A glutamate on one of the target's strands, with an arginine for a neighbor, gave this site its character: opposite charges side by side, in a surface that ran from a sheet across to a helical patch. The target was a polyketide cyclase/dehydrase from Nocardia, and the binder was an antibody Fv. All structures and binding outcomes here were computed, not measured.

The target sequence: MKTYDLTAETTIDRPAAHVWEIVADYANDSAWRTGVVAMSAEPPGLAVPGTRTAEELRFAGRTWRNLGEVGTVEPGVRLTWRTVSGADAAGARTVCATAPGRCLVRLELRLTPHGLERAVGPLLAYMLRRNLIRDLAALRALAEPGHV

The starting antibody: VH: EVQLQQSGPELVQPGASVKISCKTSGYTSTIIAFHWVKQSHGKSLEWIGGIQSRTGRASYKQSFKDKATLTVDKSSSTAYMELNSLTSEDSAVYYCATDNRSYWGQGTLVTVSA VL: DILLTQSPAILSVSPGERVSFSCRASQSVVINLHWFQQRINGSPRLLIEYISKLKSGIPSRFSGSGSGTDFTLTINSVESEDIADYYCQQTRSSTYTFGSGTKLEIK

Here is the predicted structure of the unmutated complex.
Amino acid sequence: MKTYDLTAETTIDRPAAHVWEIVADYANDSAWRTGVVAMSAEPPGLAVPGTRTAEELRFAGRTWRNLGEVGTVEPGVRLTWRTVSGADAAGARTVCATAPGRCLVRLELRLTPHGLERAVGPLLAYMLRRNLIRDLAALRALAEPGHV
Amino acid sequence: EVQLQQSGPELVQPGASVKISCKTSGYTSTIIAFHWVKQSHGKSLEWIGGIQSRTGRASYKQSFKDKATLTVDKSSSTAYMELNSLTSEDSAVYYCATDNRSYWGQGTLVTVSA
Amino acid sequence: DILLTQSPAILSVSPGERVSFSCRASQSVVINLHWFQQRINGSPRLLIEYISKLKSGIPSRFSGSGSGTDFTLTINSVESEDIADYYCQQTRSSTYTFGSGTKLEIK
Repeated sequence: MKTYDLTAETTIDRPAAHVWEIVADYANDSAWRTGVVAMSAEPPGLAVPGTRTAEELRFAGRTWRNLGEVGTVEPGVRLTWRTVSGADAAGARTVCATAPGRCLVRLELRLTPHGLERAVGPLLAYMLRRNLIRDLAALRALAEPGHV
Repeated sequence: EVQLQQSGPELVQPGASVKISCKTSGYTSTIIAFHWVKQSHGKSLEWIGGIQSRTGRASYKQSFKDKATLTVDKSSSTAYMELNSLTSEDSAVYYCATDNRSYWGQGTLVTVSA
Repeated sequence: DILLTQSPAILSVSPGERVSFSCRASQSVVINLHWFQQRINGSPRLLIEYISKLKSGIPSRFSGSGSGTDFTLTINSVESEDIADYYCQQTRSSTYTFGSGTKLEIK
């Protein structure tokens, strides 16, 4: 079974803790992730191990209804996640302080296409990597300019 | 365009229970989550709780956890809120809203008569 | 629970005036501050999410600003259709809360 491992990074001119509080709260995803029409997390707030996510994602001409679960959480630093229904995906969100008032954000995504999707797996991977880059740009915009 | 249709007004006696429905219309997909909000006459909005449609997981404001019970019917994308042991302080308009609160129901007036 | 305090309770202004609504949080809500309009006999209407993101279909005369604990909704030129109650909401904590509201009146 072919998997595609995708990674994107950006720097954000805000403290790591501030950015973590945005990116680790899955309810915020519709504000910065490309194509996320709706997102819910239970329990609400910052993700903890076992947080259940429900999302409606428009991607590649389809609507995806993904249920996910947060795995490990290093508070303020890193969380892992996987789907439990819908697309077959897993990943991580990482925030590293690089200076006072500045951090690096990394998004990791592993996609495992199934059935007819396997024929276009490389295209799906390309589109998802492009989206990760766009997502990080939107995350930076959300974290930086709204605090004037 | 999404519309949330709530059940009609309720006039009930103290101590009774009421179950309010919130059903999606004009939208072809299941709503991801619903939130419920209370508004007493002339007063602010008060969040009651929320529920994920596909998992049935719910969270409540502490003051409502013994008052309200949220459920969903996954097949019809309909959310329900049951209010128990009603008192005059429960008389209010109750709203449902989508997960991002962009769409709201028309409100359901609950009146608890003396 | 995070308390949201809105002030003043009532704003009374003339058409065309700039008006600002204040919302103060008892602790930081990071970016999770949203603004609603509610006209008489109407359901709440989301105006602005995440401090400053104007929702589609909302007139550009509305804007939001602030950070951490202090937030402002501004109408840069009030119109008669803006007569309503205005509420802030936080969604940072596991328990969401609304502010007490500010009523806008037009002289």

Numbering runs sequentially along each chain. Antibody residues are always marked heavy or light, and all others belong to the target. At the outset, the heavy chain lay over the strands around that pair, Glu42 and Arg52, while the light chain met the helices around Glu21 and Asn28. Each trial was compared with the best design so far, the working design.

Trial 1 combined heavy Arg57Glu, light Val30Asn and light Ser94Met. Heavy Arg57, in CDR-H2, had rested against Glu42 and the like-charged Arg52; light Val30 had leaned on Glu21, and light Ser94 had grazed Pro44. Predicted affinity fell sharply. No reliable binding arrangement emerged, so the cause was uncertain, though reversing the charge may have traded repulsion from Arg52 for repulsion from Glu42.

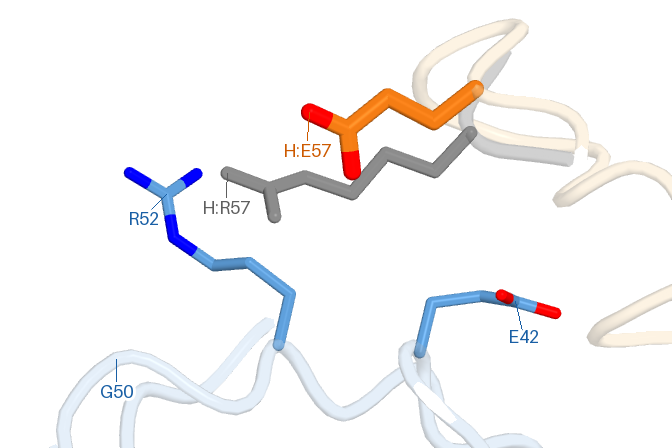
Heavy Arg57Glu, overlaid on the earlier pose near Glu42, Gly50 and Arg52, with the old side chain gray, the new one orange and target residues blue. Only one of the repeated predictions is pictured each time, with dashes for its possible hydrogen bonds; the text counts only contacts that most of the models share.

Trial 2 brought heavy Ser59Lys, light Asn32Ser and light Lys53Leu. The old residues had hydrogen-bonded to Glu42, Asn28 and the Ala31 backbone, respectively. The set was computed to be strongly unfavorable. The model could not place this antibody with confidence, perhaps because polar anchors on both chains had been disturbed together.

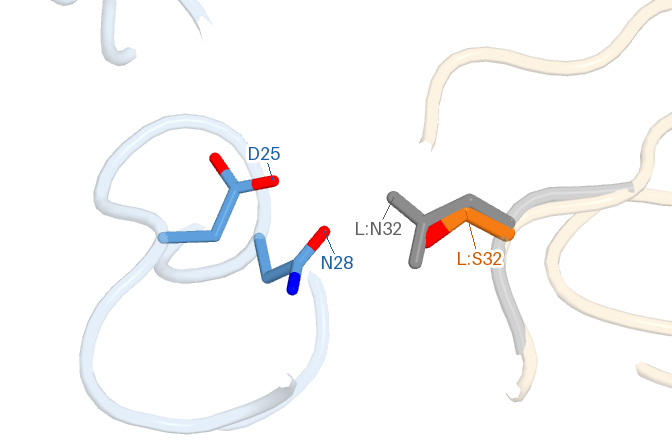
Light Asn32Ser, overlaid on the earlier pose beside Asp25 and Asn28.

Trial 3 tested heavy Ile32Phe and heavy Gln52Phe. Heavy Ile32, in CDR-H1, had nestled against Ala38, Ser40, Ala54, Glu55 and Glu56, while heavy Gln52 had hydrogen-bonded to the Ser40 side chain and the backbone of Ser40 and Arg52. Predicted affinity decreased greatly, and the pose was again uncertain. The rings may have crowded the sheet, and phenylalanine could not replace the amide's hydrogen bonds.

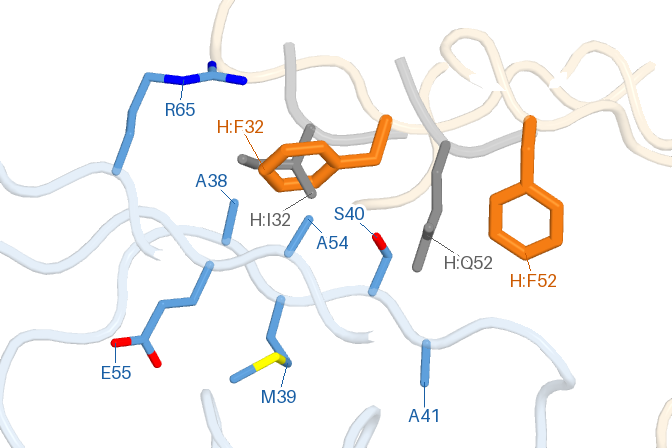
Heavy Ile32Phe and heavy Gln52Phe near Ala38, Ser40, Ala54 and Glu55.

In trial 4 the mutations were heavy Thr30Ser, heavy Asp99Asn and light Asn32Gln. Heavy Thr30 had brushed Glu56 and Arg65, heavy Asp99 in CDR-H3 had brushed Ala38 and Met39, and light Asn32 in CDR-L1 had bonded to Asn28. Predicted affinity rose sharply, and this became the working design.

Heavy Ser30 now hydrogen-bonded to Arg65, as heavy Ser29 let go of it, and heavy Asn99 bonded to the Met39 backbone. Light Gln32 bonded to both Asp25 and Asn28, while heavy Arg57 gained backbone bonds to Glu42 and Gly50. Glutamine's extra reach plausibly helped, as did asparagine's ability to donate a hydrogen bond where aspartate could not, but the credit could not be divided.

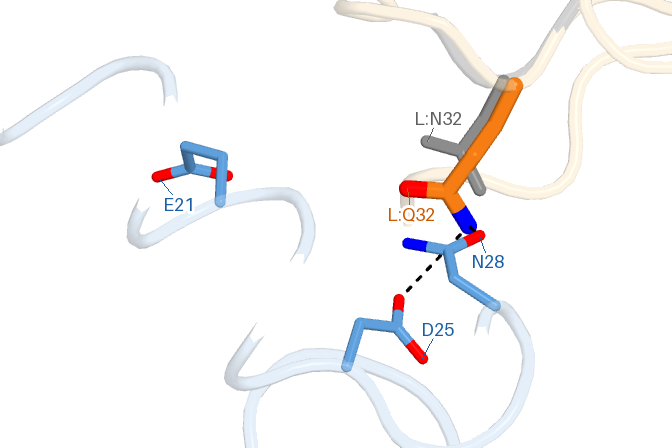
Light Asn32Gln with Glu21, Asp25 and Asn28.

Trial 5 paired heavy Phe34Ile with heavy Arg54Tyr. Heavy Phe34 had made no lasting target contact. Heavy Arg54, in CDR-H2, had lain against Leu67 and bonded to Ser85 and the Arg65 backbone, close to Arg65's own positive charge. The pair was predicted to be beneficial, and both were carried forward.

Heavy Tyr54 kept only the Leu67 contact, and heavy Ile34 stayed clear of the target. Elsewhere, heavy Asn100 settled against Ala38 and light Tyr50 bonded to Ser30. Relieving charge repulsion while covering a leucine may have outweighed the lost bonds, although heavy Ile34 could have helped indirectly.

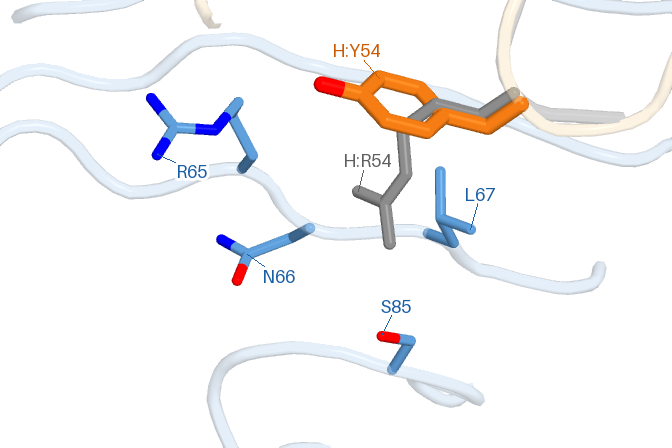
Heavy Arg54Tyr with Arg65, Leu67 and Ser85.

Trial 6 made heavy Ser30Thr and heavy Gln52Leu. By now heavy Ser30 only skimmed Glu56 and Arg65, while heavy Gln52 retained its bonds to Ser40 and Arg52. The result was a large decrease in predicted affinity. Heavy Thr30 gained a hydrogen bond to Glu56, but heavy Leu52 merely rested on Ser40. As with phenylalanine, a nonpolar side chain probably left the strands' polar groups without a partner.

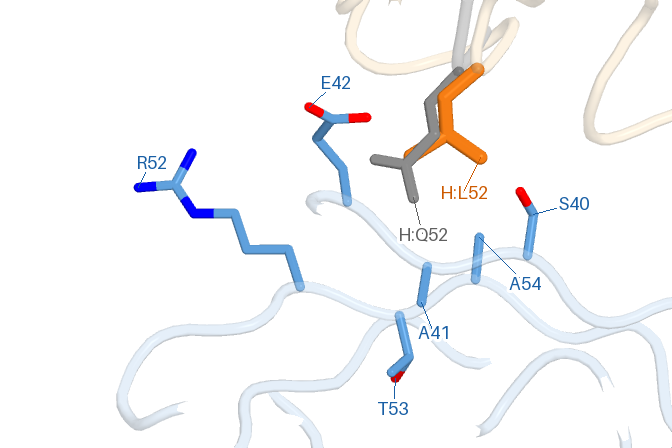
Heavy Gln52Leu with Ser40, Glu42 and Arg52.

Trial 7 introduced heavy Arg57Lys, light Ile31Leu and light Lys53Arg. Heavy Arg57 had bonded to the Glu42 backbone, light Ile31 had touched Ile22, Asn28 and Leu142, and light Lys53 had lain against Ala31. These were computed to be highly unfavorable. Light Arg53 added a backbone bond to Ala31, but heavy Lys57 lost the Glu42 bond while remaining near Arg52, and light Leu31 lost Asn28. Side-chain shape apparently mattered even with charge and hydrophobicity preserved.

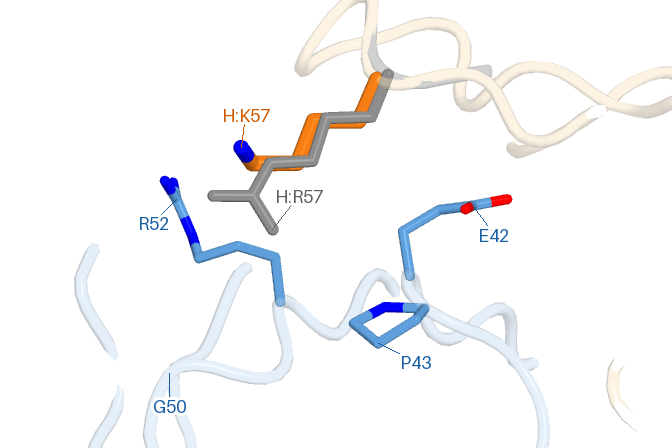
Heavy Arg57Lys with Glu42, Gly50 and Arg52.

Trial 8 combined heavy Ser30Asn, heavy Asn100Asp and light Ile31Tyr. Heavy Ser30 had sat at the fringe, heavy Asn100 against Ala38, and light Ile31 on the hydrophobic patch of Ile22 and Leu142. Predicted affinity dropped steeply. Without a dependable pose, I can only suggest that tyrosine was too bulky for the patch, or that a charge beside Ala38 was costly.

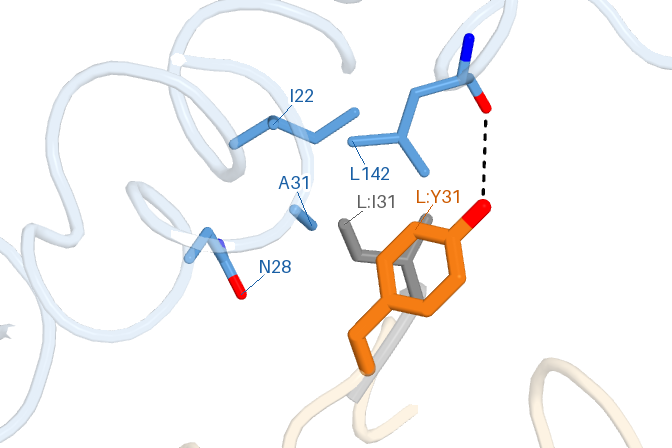
Light Ile31Tyr with Ile22, Asn28, Ala31 and Leu142.

Trial 9 took heavy Tyr54Asn, heavy Arg57Glu and light Lys53Phe, replacing residues that had contacted Leu67, the Glu42 and Arg52 pair, and Ala31, respectively. The combination was predicted to be severely deleterious. No convincing complex formed, echoing trial 1 and again casting suspicion on an acid beside Glu42, though that mutation was never tested alone.

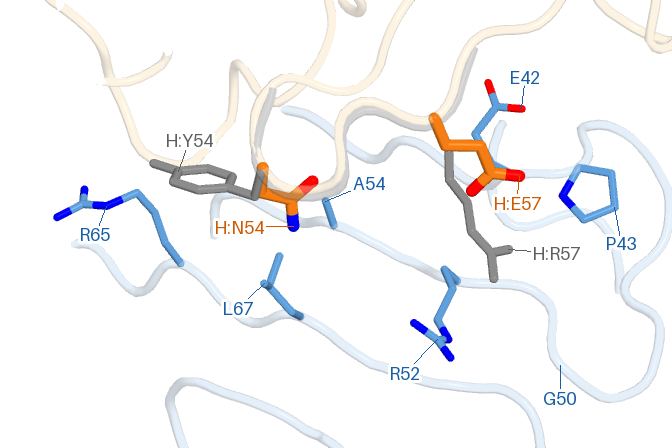
Heavy Arg57Glu and heavy Tyr54Asn, overlaid on the earlier pose near Glu42, Arg52, Arg65 and Leu67.

Trial 10 involved heavy Ser29Ala, heavy Ile32Gly and light Val30Ile. Heavy Ser29 had regained its bond to Arg65, heavy Ile32 had spanned the sheet from Ala38 to Glu55, and light Val30 had touched Glu21 and Ile22. Predicted affinity fell a long way. Light Ile30 additionally reached His18, but heavy Ala29 lost contact and heavy Gly32 only grazed Ser40. Stripping away the isoleucine probably left a gap over the sheet.

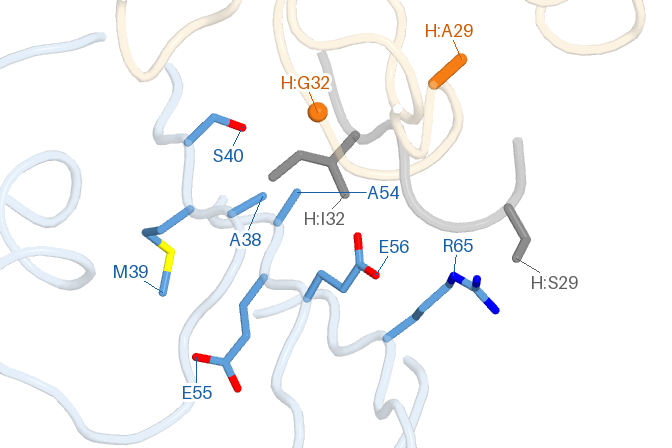
Heavy Ile32Gly and heavy Ser29Ala with Ala38, Ser40, Ala54 and Arg65.

Trial 11 tried heavy Tyr27His, heavy Ala33His and light Tyr50Ile. Heavy Tyr27 had bonded to Thr63, and heavy Ala33 had hardly met Ser40. Light Tyr50, in CDR-L2, had covered Asn28 and Ala31 while bonding to Ser30 and the Ala27 backbone. The computed effect was strongly unfavorable. Heavy His33 bonded to Ser40 and Glu42, but heavy His27 disengaged and light Ile50 scarcely reached the helices. The tyrosines' length and hydroxyls were likely missed.

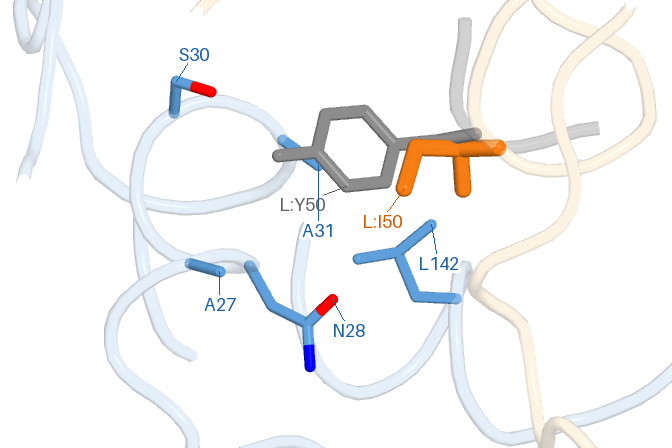
Light Tyr50Ile with Ala27, Asn28, Ser30 and Ala31.

Trial 12 made heavy Ser29Gln, heavy Ser30Asn and heavy Ala58Leu. Heavy Ser29 had bonded to Arg65; the others had been marginal, near Arg65 and Glu42. Predicted affinity decreased substantially. None of the replacements gained a firm contact, and heavy Gln52 lost its bond to the Ser40 backbone, suggesting that larger side chains had nudged the loops out of position.

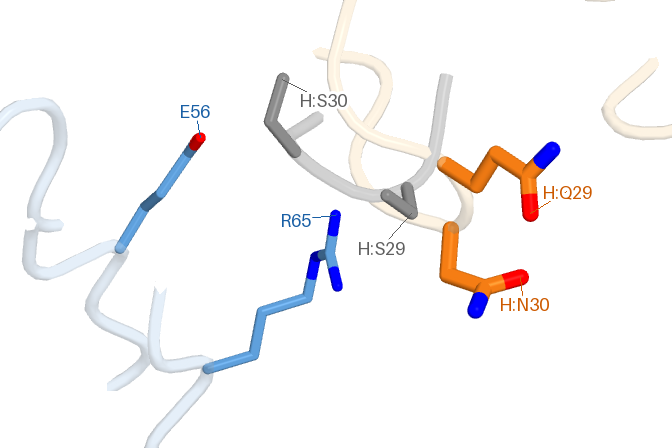
Heavy Ser29Gln and heavy Ser30Asn near Glu56 and Arg65.

Trial 13 combined heavy Arg57His, light Gln32Arg and light Lys53Thr. The old residues had engaged Glu42 and Arg52, Asp25 and Asn28, and Ala31, respectively. Together the mutations were predicted to be very deleterious. Heavy His57 bonded to Glu42 and light Arg32 formed a salt bridge with Asp25, but their contacts with Arg52 and Asn28 vanished, and light Thr53 lost Ala31. An exposed salt bridge may have been poor compensation for that packing.

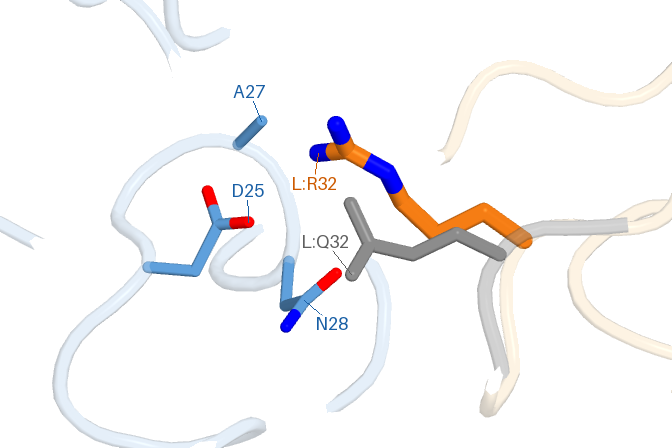
Light Gln32Arg with Asp25, Ala27 and Asn28.

Trial 14 paired heavy Ser30Asp with heavy Tyr54Asn, where the serine had skimmed Glu56 and Arg65 and the tyrosine had covered Leu67. Predicted affinity fell markedly. Heavy Asp30 touched Arg65 without forming a salt bridge, and heavy Asn54 still met Leu67, while light Tyr50 lost its bond to Ser30. These contacts explained little, though an amide would cover leucine less well than a ring.

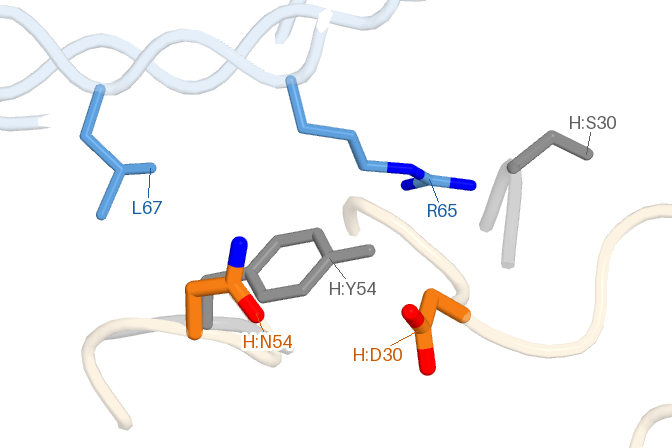
Heavy Ser30Asp and heavy Tyr54Asn near Arg65 and Leu67, with the old binder overlaid on the new pose.

Trial 15 tested heavy Tyr27Phe and heavy Gly50Arg. Heavy Tyr27 had bonded to Thr63, and heavy Gly50 had only just reached Glu42. A large fall in predicted affinity followed. Heavy Phe27, lacking the hydroxyl, lost contact. Heavy Arg50 made a salt bridge with Glu42, but heavy Gln52 and heavy Arg57 lost their bonds to the target backbone, probably displaced by the added bulk.

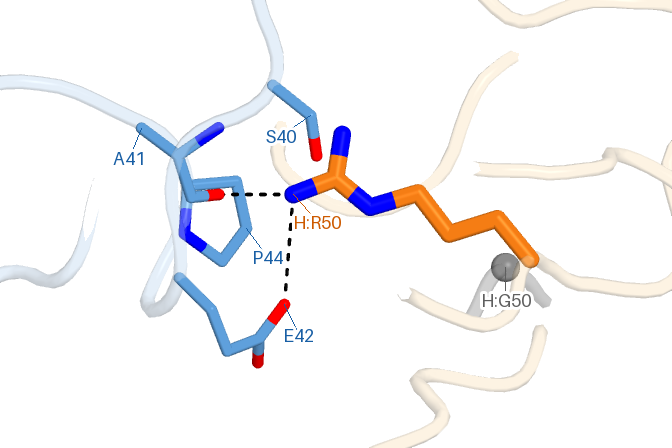
Heavy Gly50Arg with Ser40, Glu42 and Pro44.

The best design overall was therefore that of trial 5, carrying heavy Thr30Ser, heavy Phe34Ile, heavy Arg54Tyr, heavy Asp99Asn and light Asn32Gln. Its interface was confidently modelled, and its predicted affinity far exceeded that of the start.

Its sequence: VH: EVQLQQSGPELVQPGASVKISCKTSGYTSSIIAIHWVKQSHGKSLEWIGGIQSYTGRASYKQSFKDKATLTVDKSSSTAYMELNSLTSEDSAVYYCATNNRSYWGQGTLVTVSA VL: DILLTQSPAILSVSPGERVSFSCRASQSVVIQLHWFQQRINGSPRLLIEYISKLKSGIPSRFSGSGSGTDFTLTINSVESEDIADYYCQQTRSSTYTFGSGTKLEIK

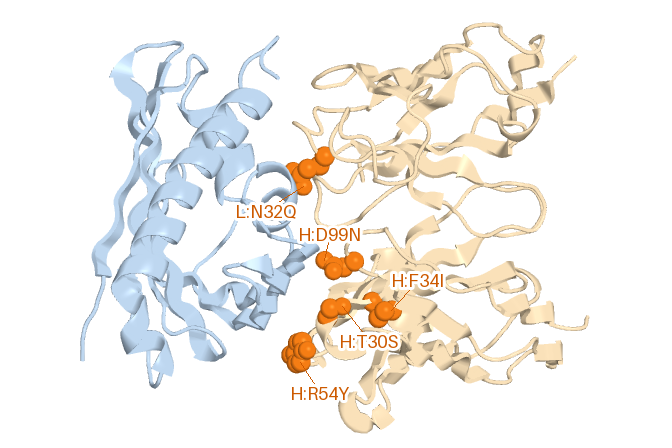
The whole final complex, with the target pale blue, the binder pale orange and side chains differing from the start as orange spheres.

So what did this target want? Mutations always came in groups, which leaves each preference an inference. Over the sheet, the predictions favored a medium hydrophobic side chain like heavy Ile32, the amides of heavy Gln52 and heavy Asn99 bonding to the backbone, and heavy Arg57 and heavy Ser59 at Glu42. Toward the edge, they favored neutral, aromatic heavy Tyr54 on Leu67, small heavy Ser29 at Arg65, and the hydroxyl of heavy Tyr27 at Thr63.

On the helices, they favored branched light Ile31 against Ile22 and Leu142, light Gln32 bridging Asp25 and Asn28, and light Tyr50 and light Lys53 over Ala31. Light Arg92 kept a salt bridge with Glu21 but was never varied. The predictions argued against an acid facing Glu42, nonpolar replacements for heavy Gln52, extra bulk over the sheet, and new salt bridges bought at the expense of existing hydrogen bonds and packing.